User: A phenylalanine on a strand, near a helix, marks this site on a Plasmodium SNARE protein. What does a minibinder need there?
Target: MDNLKIIYASIIRFNDKIPIFTYHIKVDSQLRIELVKSLNLYFRSTSIAAFPGGTDVFPFDDGIIYSLYNKNLTLIYIIITQKEYIENKYAFCFLQECMNELEKKIDYTNLMRLPKNKYSRTFTQYYKQLIKKYNAEVCCPIERLDKKIIRILSTVCRGIETTLKNKQGLTKLESRMNSLSFNARLVSYALIS
Starting binder: SAEVDALARQLARYVQELARDPAQRPERRAYLKEQFDLTDAEADEVIDGSPETGARKIRRFMEREGMSPTLGLAYLVRPVRYMSRALAAYLAAR

Backbone model:
Amino acid sequence: MDNLKIIYASIIRFNDKIPIFTYHIKVDSQLRIELVKSLNLYFRSTSIAAFPGGTDVFPFDDGIIYSLYNKNLTLIYIIITQKEYIENKYAFCFLQECMNELEKKIDYTNLMRLPKNKYSRTFTQYYKQLIKKYNAEVCCPIERLDKKIIRILSTVCRGIETTLKNKQGLTKLESRMNSLSFNARLVSYALIS
Amino acid sequence: SAEVDALARQLARYVQELARDPAQRPERRAYLKEQFDLTDAEADEVIDGSPETGARKIRRFMEREGMSPTLGLAYLVRPVRYMSRALAAYLAAR
């Protein structure tokens, strides 16, 4: 059983969202279309994690997009996992390890001139080996993710409500986020990261 | 879904509160147009209408894009967080 069911990975040039590295497993054409659509919507959606070292989570029906922004905000490290994948800290550990290894191998002096997928042939074996390592180590139960999401939801709602009460007596923060479905709990995790 | 509707209404409320200040309105209007592919008239309807009317305009974009409830929630949470923080910052500065 794979702990980190990665179906797609990329390294994206921050300024124009062009990939300099892409890796994916073979998936049917419908899933591929949905991956591309979800990535495009992710980049169109308001960026709340576009800062040095920022992390982000963006779930969709067939998977979860995880992203990590590098220190100088020039690259975005992305993986997409299947939805039954359970512990987002392992996804971010994976991304951080990729960034630590590959940042020193990328030509930053000519970054904007690099052709699409310049590094796909050179980085794919590293990614395959790292995926194998992560799949061999630990499976974290889905219940841990649910507990973290519940804490995140509570923290977000308290912070927003406190800010609003402190300044104007605005209407109470809508409590529907606290009673959301499992999918909404995953989306609320994206709100925190 | 009911969760998507709730987030869309909440987003409309936050935008409406910010846009009561004429200095804030152009930025918030441009944001709605970009995020939800609205015309000028539609963006003004979101700002000047009820939260329910605003939610319907936002939902129309999501329906046209074929967003499932999961994808719709993921897409809406970021605007809601952004506008909530923008409103909090705006109020704190006064």

Expert: The starting binder lays its fifth helix across the target's Leu41, Phe58 and Pro59, while its second helix meets Arg44. Every structure and outcome here is computed, with no affinity measurement behind it.

User: Does Tyr75Arg in the binder hurt or help binding?

Expert: It is predicted to hurt. Tyr75, on the fifth helix, rests against the target's Leu41 and Ser45, with a backbone hydrogen bond to Ser45. With arginine, no reliable binding arrangement emerges. A flexible, charged chain probably replaces the ring poorly beside leucine.

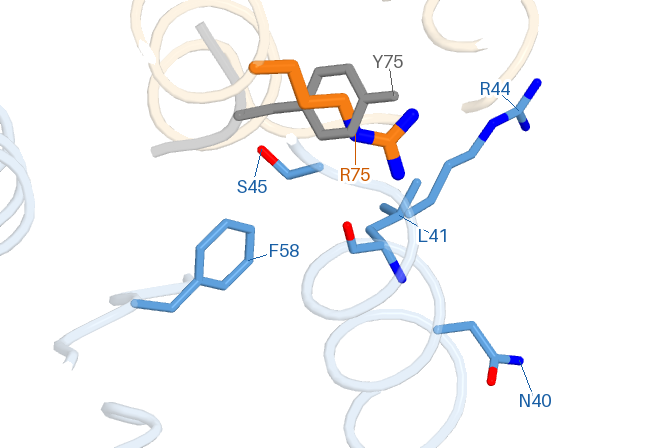
Tyr75Arg near the target's Leu41 and Ser45, with the old side chain gray, the new orange and target residues blue. The close-ups each come from a single predicted structure, whose polar contacts are dashed; some don't hold up in repeat predictions, and the text doesn't count them.

User: Is Gln35Lys expected to enhance or reduce affinity?

Expert: Expected to reduce it. Gln35, on the second helix, hydrogen-bonds to the target backbone at Arg44 and Thr46, whereas the lysine candidate's placement is uncertain. Lysine may lose the amide's bonding geometry while bringing positive charge near Arg44.

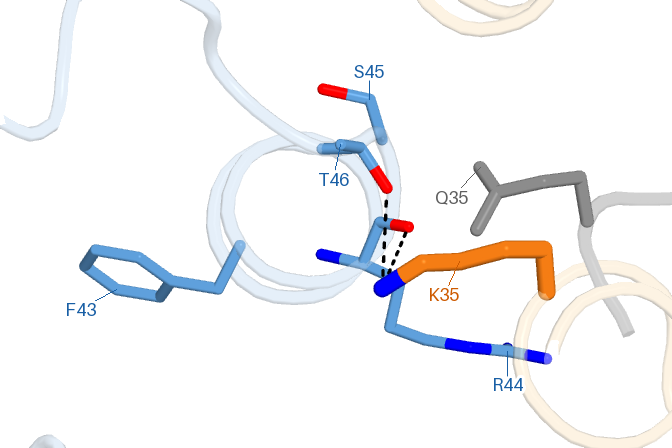
Gln35Lys with the target's Arg44 and Thr46.

User: What is the net effect of Tyr75Trp?

Expert: A predicted loss in binding. Tyrosine's fit against the target's Leu41 and Ser45 gives way to an uncertain pose. Aromatic character alone seems insufficient.

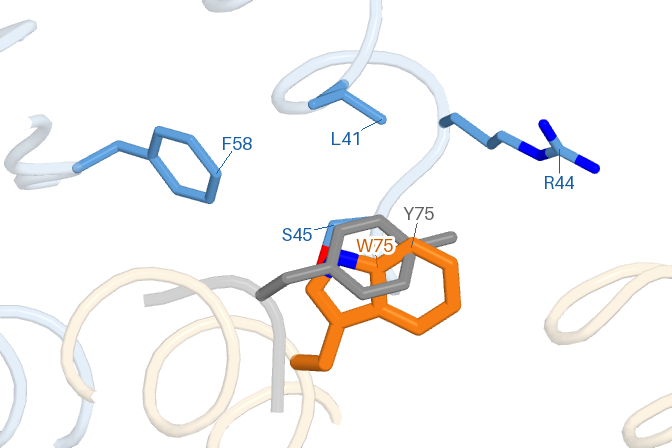
Tyr75Trp beside the target's Leu41, Ser45 and Phe58.

User: Does Ala2Glu help or hurt?

Expert: Neither, as modelled. The pose moves, but this first-helix position holds no lasting contact with either side chain.

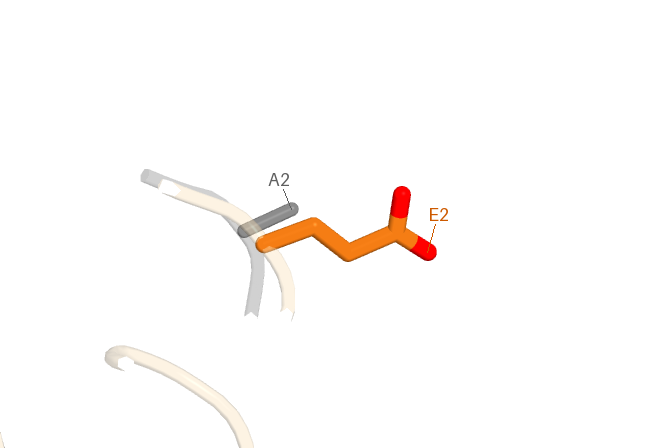
Ala2Glu, with no target residue close enough to draw.

User: Should Leu91Ile raise or lower affinity?

Expert: It is expected to do neither. Leu91, late in the fifth helix, only grazes the target's Leu170. Isoleucine loses that touch as the binder shifts, apparently at little cost.

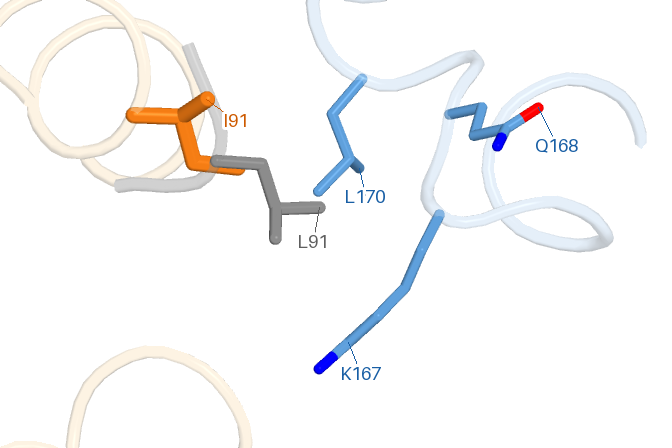
Leu91Ile near the target's Lys167, Gln168 and Leu170.

User: What does Arg13Ala do overall?

Expert: No net effect is predicted. Arg13, on the first helix, brushes the target's Glu174; alanine has no stable contact, and the pose shifts. Despite the opposite charges, that pairing seems dispensable.

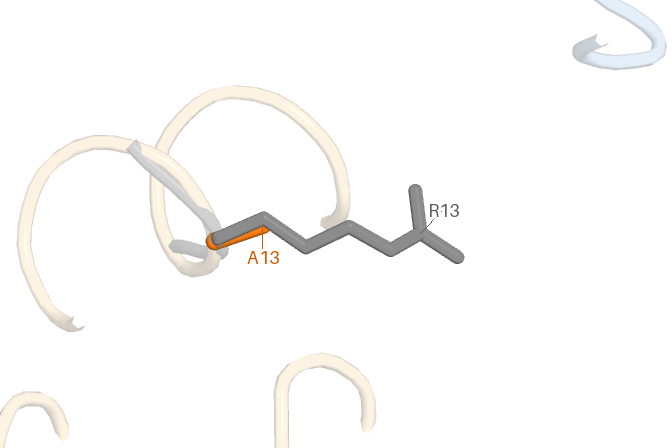
Arg13Ala, with no target residue in drawing range.

User: Does Asp5Gln hurt or help?

Expert: It is predicted to help, and this candidate becomes the parent, the base for further mutations. Neither residue at this first-helix position keeps a target contact, so the effect looks indirect.

The binder resettles. Its Asp37 gains a salt bridge with the target's Arg44, its Tyr31 trades a hydrogen bond to Thr46 for packing on Ile48, and its Arg78 leaves Tyr42 and Phe58 for Ala49. The contacts do not reveal why removing this charge causes the move.

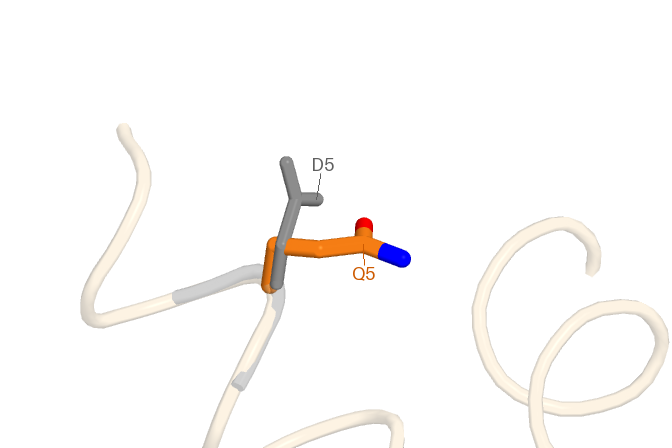
Asp5Gln, with no target residue near enough to show.

User: Is Ala88Pro likely to enhance or reduce affinity?

Expert: The prediction is a reduction. Ala88 just reaches the target's Met177, while proline makes no lasting contact. The binder's Leu7 and Leu11 find the target's Cys157, but its Tyr31, Thr70 and Arg78 lose Ile48, Pro59 and Ala49, respectively. Proline lacks a backbone amide hydrogen and may distort the fifth helix.

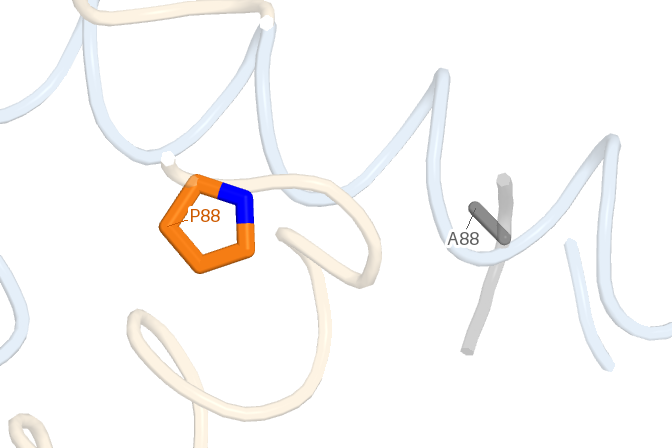
Ala88Pro, shown without nearby target residues.

User: What is the net effect of Tyr75Phe?

Expert: A large predicted loss. In this parent, Tyr75 lies against the target's Leu41, Arg44 and Ser45; with phenylalanine, no dependable pose remains. Only the hydroxyl is removed, so the position seems to need tyrosine's combination of ring and polar tip, although the contacts identify no partner for that tip.

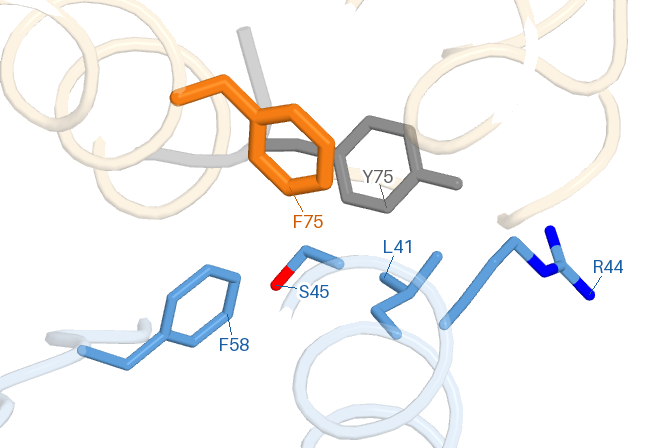
Tyr75Phe among the target's Leu41, Arg44, Ser45 and Phe58.

User: Does Asp37Tyr help or hurt?

Expert: It hurts predicted binding. The binder's Asp37, in a loop, forms a salt bridge with the target's Arg44, while the tyrosine candidate cannot be placed with confidence. Losing the charge pair is a plausible cause, as is added bulk.

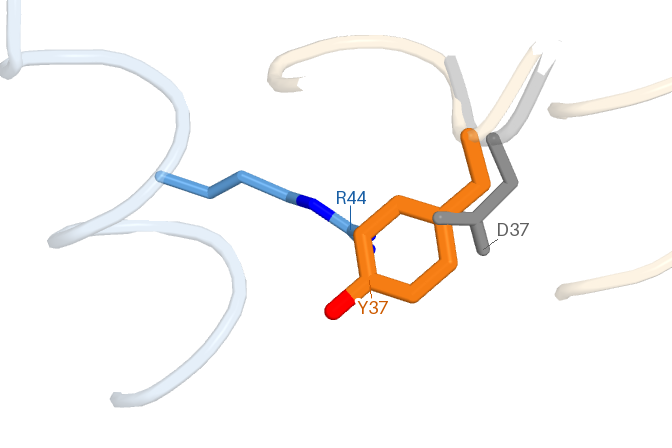
Asp37Tyr beside the target's Arg44.

User: Is Pro79Gln expected to be enhancing or reducing?

Expert: Expected to be strongly enhancing, and it joins Asp5Gln in the parent. Both proline and glutamine only skim the target's Ser45 and Ile48. The gains appear elsewhere as the pose adjusts: the binder's Glu34 and Gln35 hydrogen-bond to the target's Ser47, and Gln35 settles against Ile48, though the binder's Tyr82 loses Ala49. Removing proline may let the fifth helix take a more regular shape.

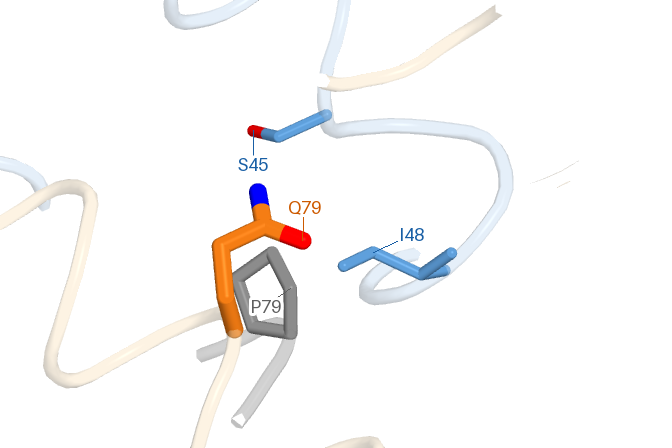
Pro79Gln next to the target's Ser45 and Ile48.

User: Where does Leu71Gln leave binding?

Expert: About unchanged in the prediction, so the parent stays. Leu71, early in the fifth helix, nestles among the target's Lys37, Ser38, Leu41, Phe58 and Phe60, with a backbone hydrogen bond to Asp61. Glutamine keeps only Leu41 and hydrogen-bonds to Ser38, while the shifted binder sheds some neighboring contacts. The new bond may compensate, but the contacts do not fully explain this tolerance.

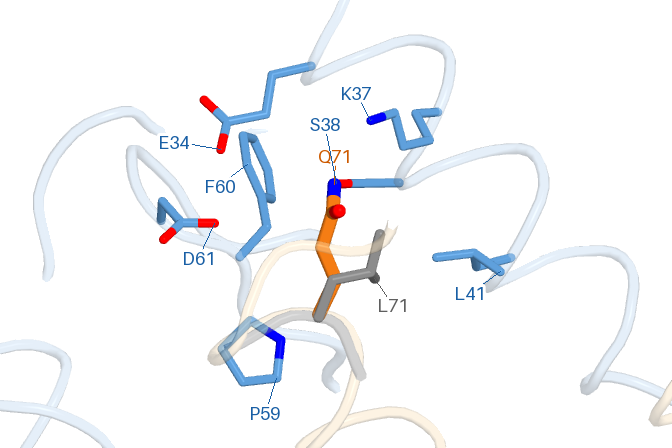
Leu71Gln among the target's Ser38, Leu41, Phe60 and Asp61.

User: Does Tyr82Val hurt or help?

Expert: It is predicted to hurt badly. Tyr82, on the fifth helix, leans on the target's Ile48. Valine touches both Ile48 and Ala49, but the binder shifts, and its Gln35, Ser68 and Arg78 lose hydrogen bonds to the target's Ser47, Glu34 and Val57, respectively. The larger ring may hold the spacing those bonds need, and valine is also less comfortable in helices.

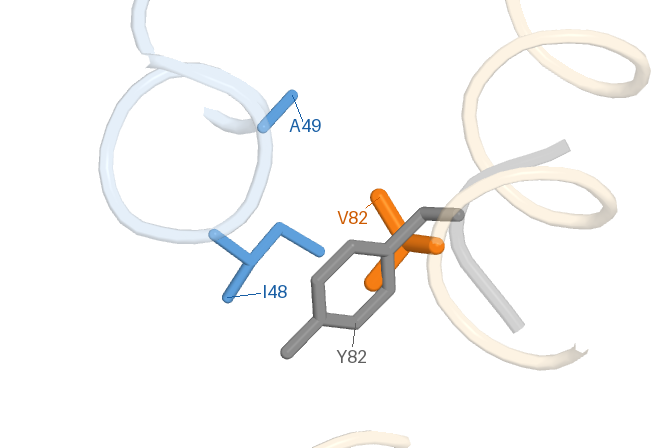
Tyr82Val against the target's Ile48 and Ala49.

User: Should Arg78Tyr enhance or reduce affinity?

Expert: A sharp reduction is expected. Arg78, on the fifth helix, lies along the target's Ala49 and Phe58, forms a salt bridge with Asp56 and hydrogen-bonds to the Val57 backbone. Tyrosine yields no trustworthy pose, probably because it cannot reproduce that charged, hydrogen-bonding tip.

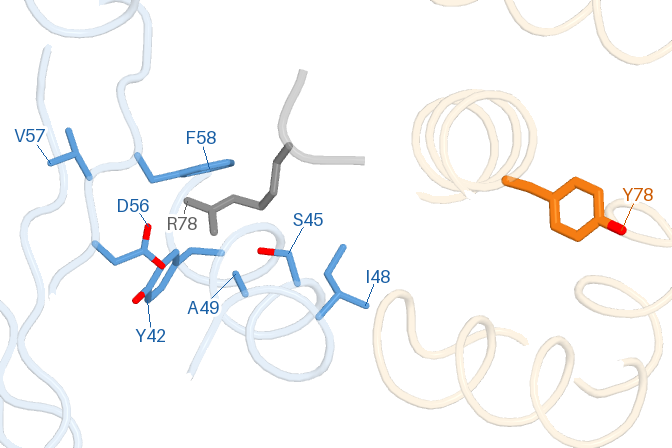
Arg78Tyr near the target's Asp56, Val57 and Phe58.

User: What is the net effect of Arg78Met?

Expert: A large loss in modelled binding. Methionine nestles against the target's Tyr42, Ser45, Asp56 and Phe58 but makes neither of arginine's polar links. In the shifted pose, the binder's Arg81 pairs with Asp56 instead, while its Glu34 and Gln35 lose the target's Ser47. As with tyrosine, a neutral side chain seems inadequate here.

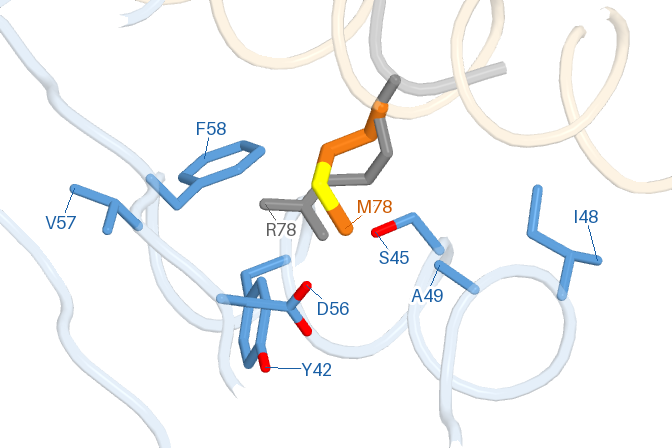
Arg78Met with the target's Tyr42, Ser45, Asp56 and Phe58.

User: Does Tyr14Trp help or hurt?

Expert: Neither, by prediction, so it is not kept. Tyr14, on the first helix, has no lasting target contact. Tryptophan reaches the target's Met177 and Leu180 as the pose moves, but this extra hydrophobic contact brings no evident benefit.

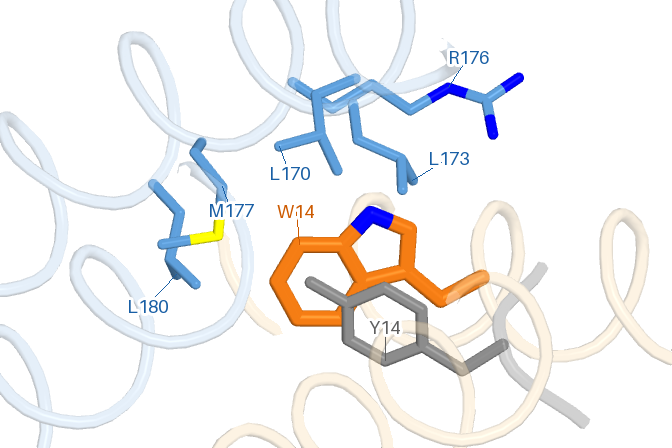
Tyr14Trp near the target's Met177 and Leu180.

User: Which design comes out best?

Expert: Asp5Gln+Pro79Gln, with a confidently modelled interface and far better predicted binding than the start.
Final binder: SAEVQALARQLARYVQELARDPAQRPERRAYLKEQFDLTDAEADEVIDGSPETGARKIRRFMEREGMSPTLGLAYLVRQVRYMSRALAAYLAAR

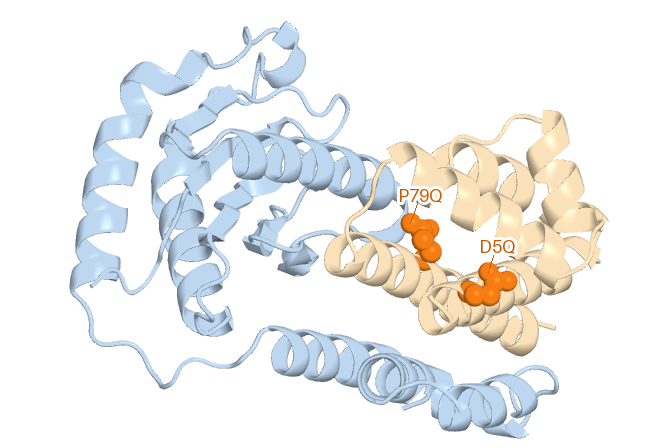
The final complex, with the target pale blue, the binder pale orange and the Asp5Gln+Pro79Gln side chains as orange spheres.

User: So what does this target want from a binder?

Expert: The predictions favor arginine at binder position 78, facing the target's Asp56 and Val57 backbone, tyrosine at 75 over Leu41 and Phe58, and a large ring like Tyr82 on Ile48. They also favor the binder's Gln35 amide, bonding to the target's Arg44 backbone and Ser47. The binder's Asp37 is preferred over tyrosine, although its salt bridge is absent from the final model. Binder position 71 covers the target's Leu41 and accepts leucine or glutamine.

They favor glutamine at binder positions 5 and 79, apparently through indirect effects, and are indifferent to the peripheral swaps tried at 2, 13, 14 and 91. They argue against proline at 79 or 88 in the main binding helix, lysine at 35, shrinking Tyr82, replacing Tyr75 even with another aromatic, and trading Arg78's charge for packing alone.